# Nanobody variants against maize PYRD

The target is the chloroplastic riboflavin biosynthesis protein PYRD from Zea mays.

Target sequence: PRLAAGALSGRCQAQAAGDLDDAHYMRRCVELARKAAGHTSPNPMVGCVIVRDGRVVGEGFHPKAGQPHAEVFALRDAGNLAENATAYVSLEPCNHYGRTPPCTEALINAKVKEVVVGMTDPNPIVASKGIEKLQGAGISVRVGVEEALCRKLNEAYIHRMLTGKAFATLRATLSMNGIITNQIGKGADQSGGYYSQLMKEYDGVIISSDLAKMSALPLSREAGTNQPLCIIIAQGESSRLHIPSLSQEHASRAIVLADSPVTVEPAGVEVAVFRQIDLESILQLLAQRGLCSVLVDFREAGESFASLLNDFQEDKLVQKVVVEVLPFWLASDGLSNLAFGGSQSFPLKNLELRDVNGSVLLEGYV

Starting nanobody, numbered sequentially along the chain: EVQLVESGGGLVQPGRSLTLSCAASGFTFSEYSGGWYRQAPGKQRELVAAINKGYTLYADSVKGRFTISRDNAKNSIYLQMNSLRPEDTALYYCALKGYEITWFKYKPLDYWGQGTQVTVSS

Co-folded model of the target and the binder:
């Protein structure tokens, strides 16, 4: 009564073994690239795998901004075995000279026979120049293997490159009955939890001054990660802000953006004063400081903090939304509405969900 | 100065064995890749065997007969050549390849020995 597997729409049979192998190796490139999550900004995360005779003979990833690119590490690994090999790389190899040769030259000098690229460089000034250089040297180039995965890997880098602004994600928590809450789900901020992972993946986190006064600053509990810059929004009448969880020796982990002069404890925390604080200016400032991604953590938010999000969809200020739905039904005296401002309605795109320790985590794109 | 010194070549009868060795100075085979290449008269130089950190590679014509190995203490690689055939006659070169990586830059490494002759004849 069934022939489902054998009658697939060409997925199993139409994809040659090489096509399935291509996707496998490119997914390995993405996996390798993620080892540098939180360390490469403003550079993209990139992975490279060198394959010869059906075996991986070299692997590499870009470990940190300022260090060599993934291809060089993979080629060092492969050495003599790189000749006539296929190089898989998640992002188009660079073709510009600085004090070192570009990655295209490294691949050419190693005499690889073929390069398989996940995605072209999103910068329109340099797009395709790496591919053209390789082709001009007689190297076969294929593009677009696992492209969607490679683009998602570097969505913040792409956004900053194309717009000049940091990629912003809005994170909030809801009860099961739709009330915005200040809680984070059980275990979410522990190692392996989704909140801890977000703190590893984002260059900065924007929080209210109330949260900073009441709680430890957001941090990742993942091993070996750089912590996000904490951007604390101080709006109101107070002339002093005490951040009890922050020591003076770690003052550089935070910056305070205030609408009036404020004295911050501990000493050494940078303070910037604005006549009016708005999200677009924050995102621009952070991008100028080299941050590609920021998370707006909507917790302990009063109406002034919430107003940062007025018209966030219409003004294209937030690209992604992450909502944790807690398994609680909260008591309410009526409709509880700590609203984002404005009167916009819109569908989220590419909605995904997963179970996270008894809560539901929803994410979608604006 | 980087030097690669091959030894162990010679004249042997078909079916016999020979071991080539290559000692390196300046850079190490443990951090970089070592390889054996050969060039017969009138032919292009071809890879015979290579070794890196985790893998070995052999040309199809020598699989099962030749074995590459590395001795990190002596900074040397070896090519054990068993069941030699007349078509294995060639000048055998040792090569060290890779990239020297410093914090901010890299440089390709592409060093070759002078070669050692292997002649297989009855």
């Amino acid at each position: 009564p069934r022939l489902a597997a054998g009658a697939l729409s060409g997925r199993c049979q139409a994809q040659a073994a090489g096509d399935l192998d291509d996707a496998h190796y490119m997914r390995r490139c993405v996996e390798l690239a993620r080892k540098a999550a939180g360390h490469t900004s403003p550079n993209p995360m990139v992975g490279c795998v060198i394959v010869r005779d059906g075996r991986v003979v070299g692997e590499g990833f870009h470990p940190k901004a300022g260090q060599p690119h993934a291809e060089v590490f993979a080629l060092r690994d492969a050495g003599n075995l790189a000749e006539n090999a296929t190089a898989y790389v998640s992002l188009e190899p660079c073709n510009h000279y600085g004090r070192t040769p570009p990655c295209t030259e490294a691949l050419i000098n190693a005499k690889v026979k073929e390069v398989v690229v996940g995605m072209t460089d999103p910068n329109p000034i340099v797009a395709s120049k790496g591919i053209e250089k390789l082709q001009g040297a007689g190297i076969s180039v294929r593009v677009g293997v696992e492209e969607a995965l490679c683009r998602k890997l570097n969505e913040a880098y792409i956004h900053r490159m194309l717009t000049g602004k940091a990629f912003a994600t809005l994170r909030a928590t809801l009860s099961m009955n739709g009330i915005i809450t200040n809680q984070i789900g059980k275990g979410a901020d522990q190692s392996g939890g989704y909140y801890s992972q977000l703190m590893k993946e984002y260059d900065g986190v924007i929080i209210s001054s109330d949260l900073a006064k009441m709680s430890a600053l957001p941090l990742s509990r993942e091993a070996g990660t750089n912590q996000p810059l904490c951007i604390i929004i101080a709006q109101g009448e107070s002339s002093r802000l005490h951040i009890p969880s922050l020591s003076q020796e770690h003052a550089s982990r935070a910056i305070v953006l205030a609408d009036s002069p404020v004295t911050v404890e501990p000493a050494g925390v940078e303070v910037a004063v604005f006549r009016q604080i708005d999200l677009e200016s924050i995102l621009q400032l952070l991008a100028q400081r080299g941050l590609c991604s920021v998370l707006v953590d909507f917790r302990e938010a009063g109406e002034s903090f919430a107003s940062l999000l007025n018209d966030f969809q219409e003004d294209k200020l937030v690209q992604k939304v992450v909502v944790e739905v807690l398994p609680f039904w909260l008591a309410s005296d009526g409709l509880s509405n700590l609203a984002f401002g404005g009167s916009q309605s819109f569908p989220l795109k590419n909605l995904e969900l997963r179970d996270v320790n008894g809560s539901v985590l929803l994410e979608g794109y604006v | 100065e980087v030097q690669l010194v091959e030894s162990g070549g010679g004249l042997v009868q078909p079916g016999r064995s020979l071991t080539l060795s290559c000692a390196a100075s300046g850079f190490t085979f443990s951090e970089y890749s070592g390889g054996w290449y050969r060039q017969a008269p009138g032919k292009q130089r071809e890879l015979v065997a290579a070794i890196n950190k985790g893998y070995t590679l052999y040309a199809d014509s020598v699989k099962g007969r030749f074995t590459i190995s590395r001795d990190n203490a002596k900074n040397s690689i070896y090519l054990q050549m068993n069941s030699l055939r007349p078509e294995d006659t060639a000048l055998y070169y040792c090569a060290l390849k890779g990239y020297e990586i410093t914090w901010f830059k890299y440089k390709p490494l592409d060093y070759w020995g002078q070669g050692t002759q292997v002649t297989v004849s009855s």

All structures and outcomes here are computed predictions, with no experimental confirmation.

## 1. N52Y/K97N

Computed for N52Y/K97N: much weaker binding than the starting design, which remains the current lead. In that design, binder N52 in CDR2 hydrogen-bonds to the backbone of target V57 and D77, while binder K97 in CDR3 rests against target N80. The variant has no reliable placement on the target. A tyrosine probably cannot reproduce the small amide's backbone bonds, but either substitution could be responsible.

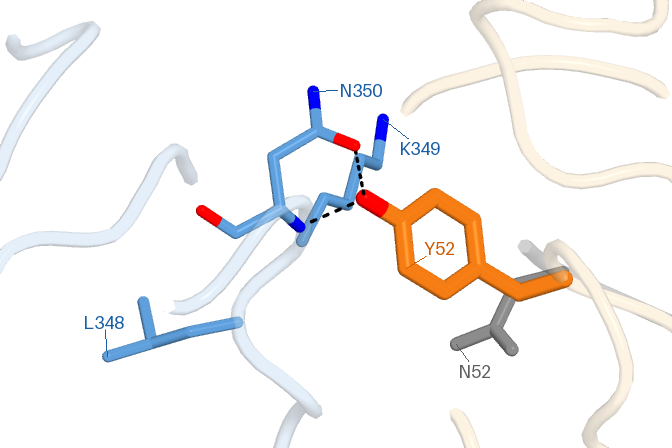
N52Y near target L348, K349 and N350, with the old binder overlaid on the new pose, the old side chain in gray, the new one in orange and target residues in blue. These views use one predicted model apiece and draw its polar contacts as dashes; the text counts only contacts that most of the models share.

## 2. K97Y

Scoring of K97Y against the target places its predicted binding far below the current lead, and it is dropped. This single change to the lysine beside target N80 is enough to leave the binding mode uncertain. A long, rigid phenol may not fit where the flexible lysine lies.

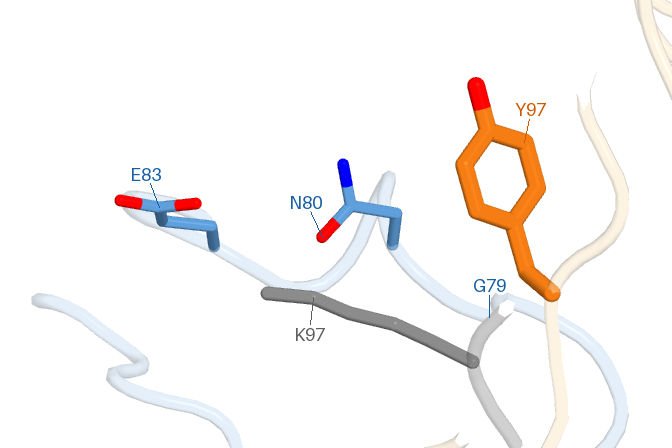
K97Y with target G79, N80 and E83.

## 3. I101Q

The I101Q variant is expected to lose much of its affinity and is set aside. Binder I101 in CDR3 sits against target P68, V72, F73 and R76, a largely nonpolar, mostly helical patch. With glutamine, no dependable complex emerges. The likely cost is burying a polar amide on a surface suited to a branched hydrocarbon.

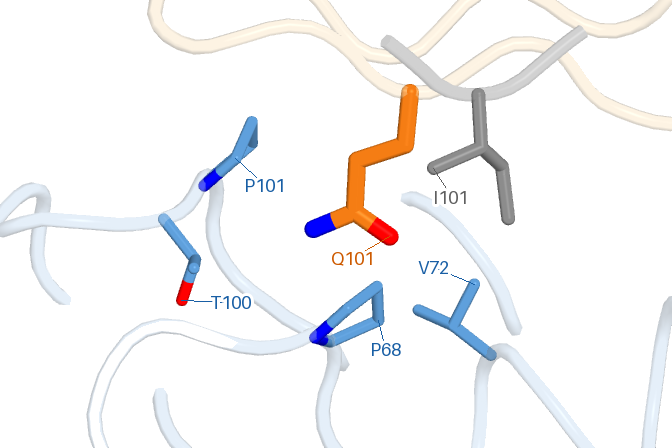
I101Q with target P68, V72, T100 and P101, the old binder overlaid on the new pose.

## 4. Y55S/P108Y

As a variant of the current lead, Y55S/P108Y is a stronger predicted binder, and both substitutions carry forward. Binder Y55 in CDR2 lies along target strand residues R55, V56 and V57, whereas serine only grazes target V56, V57 and L81. In CDR3, binder P108 has no consistent contact, but tyrosine leans on target N109 and hydrogen-bonds to its backbone. Binder Y37 also gains a hydrogen bond to target E83. These additions may outweigh the lost strand packing, although neither substitution is tested alone.

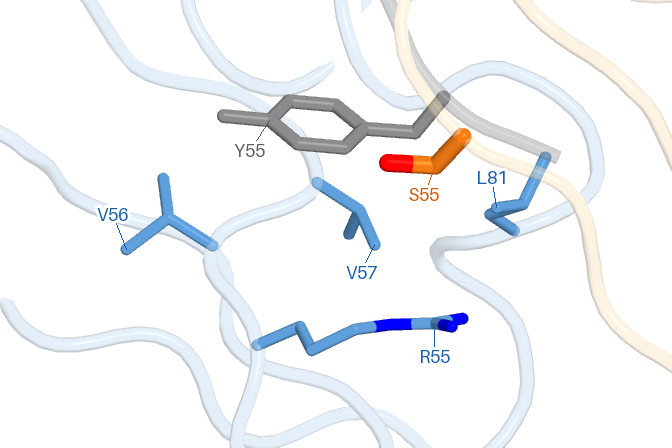
Y55S with target R55, V56, V57 and L81.

## 5. L57W

Predicted binding verdict for L57W: about steady, so the current lead keeps leucine. Tryptophan preserves this CDR2 position's contacts with target R52 and L81, reaches target R55 and hydrogen-bonds to target D53. Elsewhere, binder Y37 loses its bond to target E83, and binder K53 approaches the like-charged target R76. Gains and losses appear to cancel.

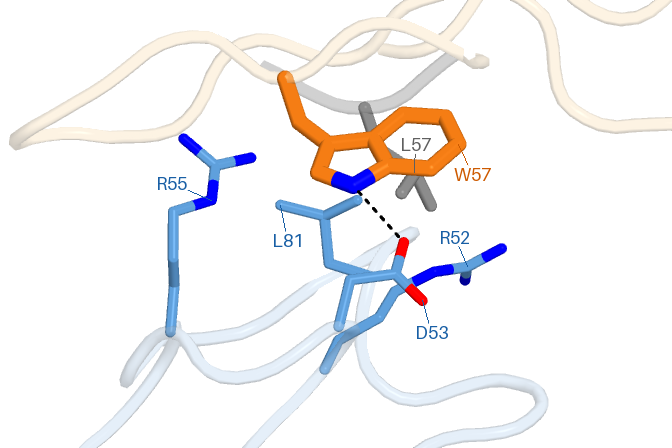
L57W with target R52, D53, R55 and L81.

## 6. A50Q/Y108P

Computed for A50Q/Y108P: much weaker binding, and neither substitution is kept. In the current lead, binder A50 in CDR2 touches target L81 and binder Y108 engages target N109. The variant cannot be placed with confidence. Because the starting design forms an interface with proline at 108, crowding by glutamine at 50 is the likelier cause, though the pair does not isolate it.

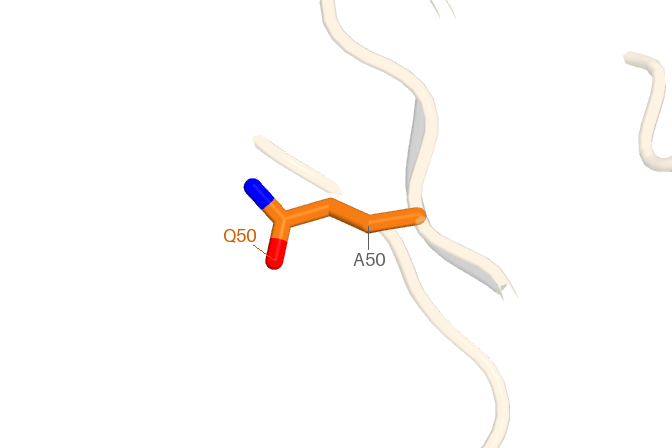
A50Q, with the old binder overlaid on the new pose and no target residue close enough to draw.

## 7. G34M

Scoring of G34M places it above the current lead in predicted binding, and it becomes the new lead. Binder G34 in CDR1 scarcely reaches target N80, whereas M34 hydrogen-bonds to it through the main chain. The backbone of binder A95 also gains a bond to target N80, and binder Y106 adds contacts with target P102 and A106, while the bond from binder Y37 to target E83 disappears. Since methionine's own contact uses its backbone, the side chain may help indirectly by settling the neighbouring loops.

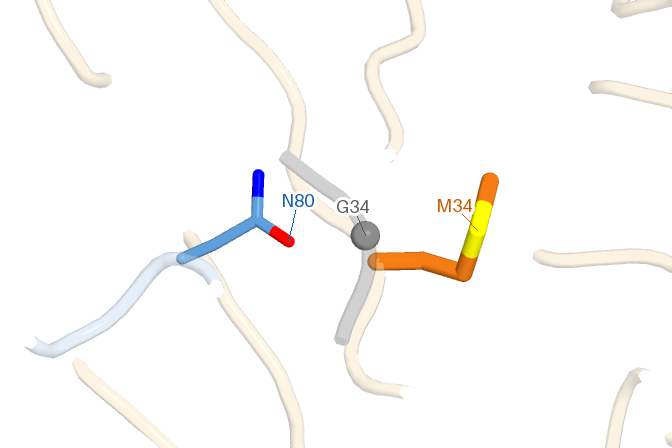
G34M with target N80.

## 8. A95D/F104N

The A95D/F104N variant is predicted to lose affinity and is not adopted. Binder D95 still hydrogen-bonds to target N80, but no longer through the backbone as alanine does. Binder K97 loses its backbone bonds to that asparagine, and binder S33 loses its packing there. Binder F104 rests on target G66, whereas N104 only skims the loop. Disturbed bonding around target N80 is a plausible explanation, but both CDR3 substitutions may contribute.

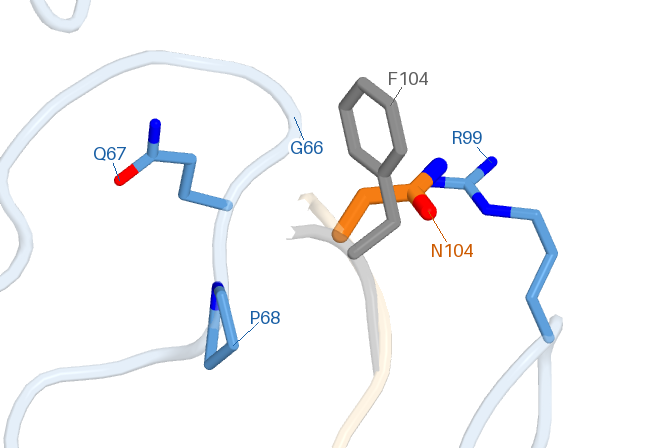
F104N with target G66, Q67, P68 and R99.

## 9. A50M/T56E

As a variant of the current lead, A50M/T56E is modelled as a far weaker binder and is discarded. Before the change, binder A50 meets target L81 and the backbone of binder T56 bonds to target R55. Afterwards, the complex has no trustworthy arrangement. This second setback with a longer residue at 50 suggests limited room there, although each case includes another substitution.

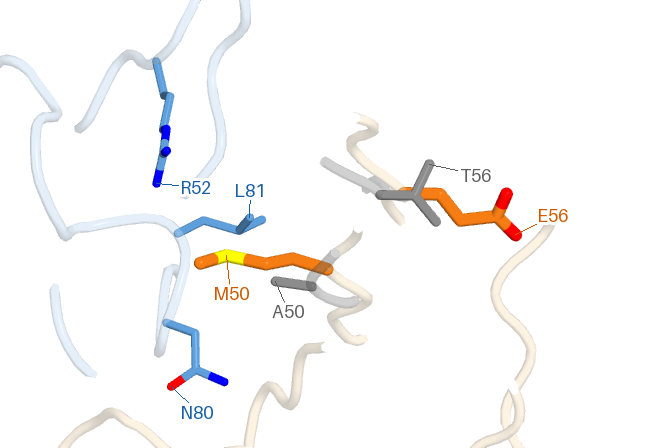
A50M/T56E with target R52, N80 and L81.

## 10. W103G/F104T

Predicted binding verdict for W103G/F104T: slightly improved, and the pair joins the current lead. Binder residue 103 only brushes target Q67 and P68 as either tryptophan or glycine, and binder T104 retains phenylalanine's contact with target G66. Binder L57 gains packing against target D53, but binder Y99 and Y106 shed some contacts, and binder K97 nears the like-charged target K111. The two aromatic side chains seem dispensable, though the contacts do not explain the small gain.

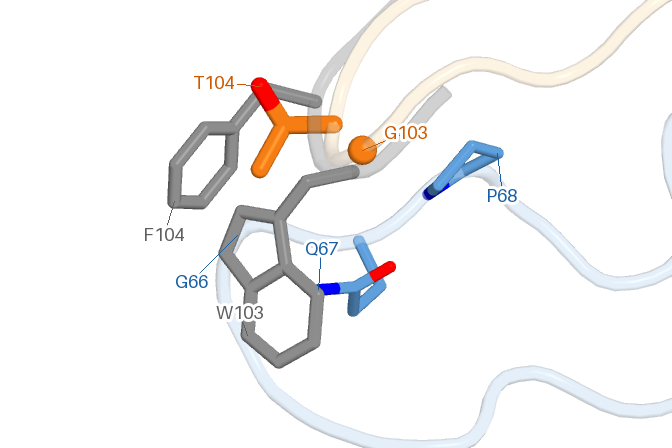
W103G/F104T with target G66, Q67 and P68.

## 11. A95K

Computed for A95K: much weaker binding, so alanine stays. Its backbone bond to target N80 gives way to a glancing contact from lysine. Binder Y37 trades its bond to target N80 for one to target E83, and binder N52 loses its bond to the backbone of target A78. Despite some new contacts from CDR1, a larger, charged residue at 95 appears to unsettle this network, as aspartate may also do.

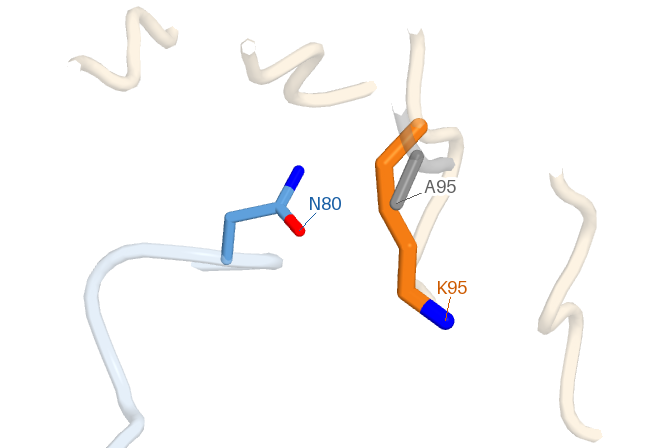
A95K with target N80.

## 12. L57Q/G103W

Scoring of L57Q/G103W puts its predicted binding far below the current lead, which stands. Binder L57 lies against target R52, D53 and L81. Glutamine keeps the last of these and bonds to the backbone of target R52, but binder N52 loses its bonds to the backbone of target V57 and D77. The restored binder W103 remains marginal to the interface. This points toward lost nonpolar support in CDR2, without proving it.

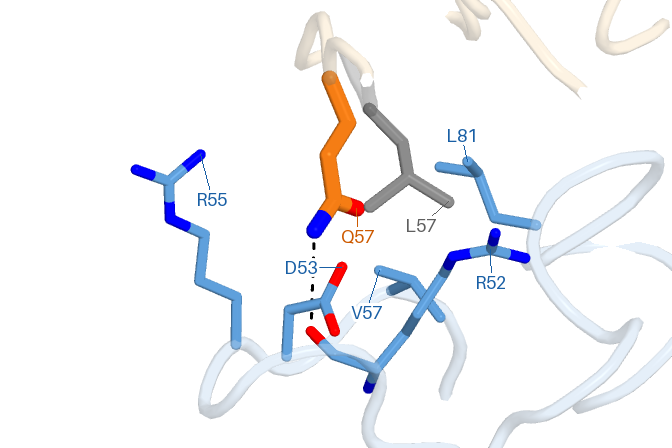
L57Q with target R52, D53, R55, V57 and L81.

## 13. S33H/G35T

The S33H/G35T variant is expected to lose affinity sharply and is not carried forward. Binder S33 fits against target G79 and N80, bonding to both the backbone and side chain of the asparagine, which binder G35 only just reaches. The variant yields no convincing bound structure. Added bulk at either CDR1 position could prevent this close approach.

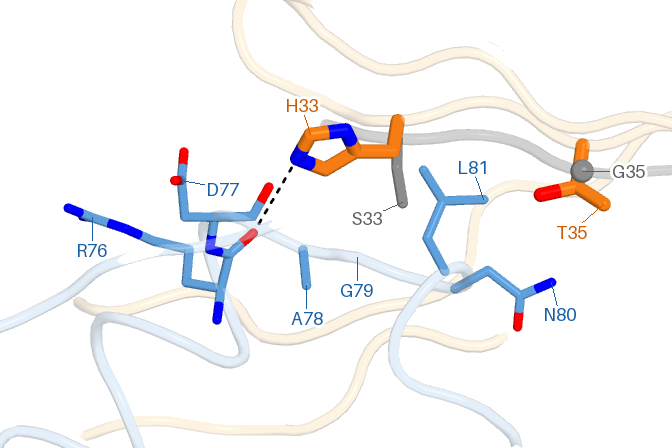
S33H/G35T with target residues R76 through L81.

## 14. K97H/Y106W

As a variant of the current lead, K97H/Y106W is predicted to bind about equally well, and the lead is unchanged. Binder H97 preserves the packing and backbone bonds with target N80 without the like-charge pairing with target K111. Binder W106 covers target P68, V72, T100 and P101 as tyrosine does, adding target A106 but losing the bond to the backbone of target P101. Both substitutions seem tolerated, though opposing effects could be cancelling.

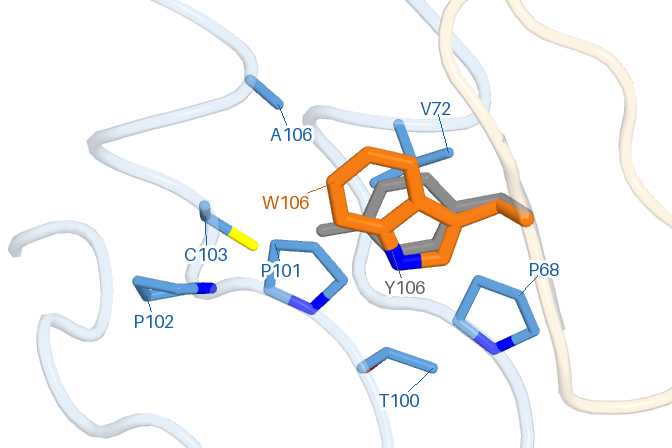
Y106W with target P68, V72, T100, P101 and A106.

## 15. L96A/G103W

Predicted binding verdict for L96A/G103W: greatly worsened, and the current lead is retained. Binder L96 has only slight contact with target N80, as does binder G103 with target Q67 and P68, yet the variant has no reliable position on the target. Direct contacts do not explain this. Leucine may support the shape of CDR3, but a penalty from tryptophan beside binder T104 cannot be excluded.

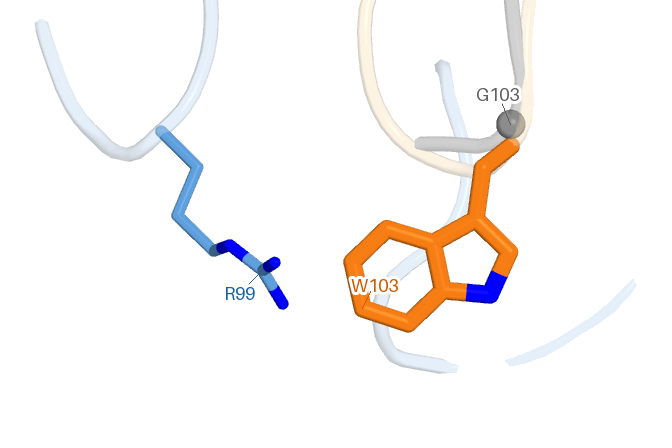
G103W with target R99.

## The final design and what the target favors

The best design overall is variant 10, which carries G34M/Y55S/W103G/F104T/P108Y. It is predicted to bind far better than the start, with a confidently modelled interface.

Final sequence: EVQLVESGGGLVQPGRSLTLSCAASGFTFSEYSMGWYRQAPGKQRELVAAINKGSTLYADSVKGRFTISRDNAKNSIYLQMNSLRPEDTALYYCALKGYEITGTKYKYLDYWGQGTQVTVSS

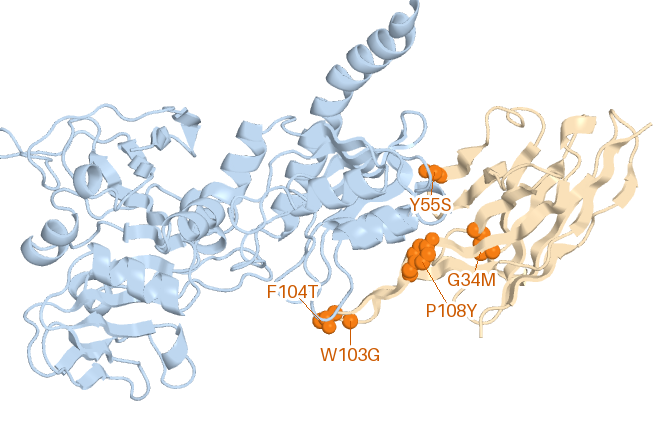
The final complex, with the target in pale blue, the binder in pale orange and side chains that differ from the start as orange spheres.

The predictions favor a binder that surrounds target N80 with hydrogen bonds, from the side chains of binder S33 and Y37 and the backbones of binder M34, A95 and K97. Methionine is preferred to glycine at binder position 34, and alanine to charged residues at 95. Position 97 accepts lysine and apparently the compact histidine, but not tyrosine. Enlarging positions 33 and 35 together is disfavored.

Around target L81 and the adjacent strand, the favored binder residues are a small alanine at 50, an asparagine at 52 that bonds to the target backbone, and a hydrophobic leucine or tryptophan at 57. Most of this evidence comes from paired substitutions.

In CDR3, the predictions favor nonpolar I101 against target V72 and F73, and disfavor glutamine there. Aromatic residues at binder positions 99, 106 and 108 cover the nearby helices and loops, with the tyrosines also bonding to the target backbone. Large rings appear unnecessary at binder positions 55, 103 and 104, while L96 is safest kept. The main things to avoid are polar replacements for the hydrophobic contacts and side chains that crowd or disturb the network around target N80 and L81.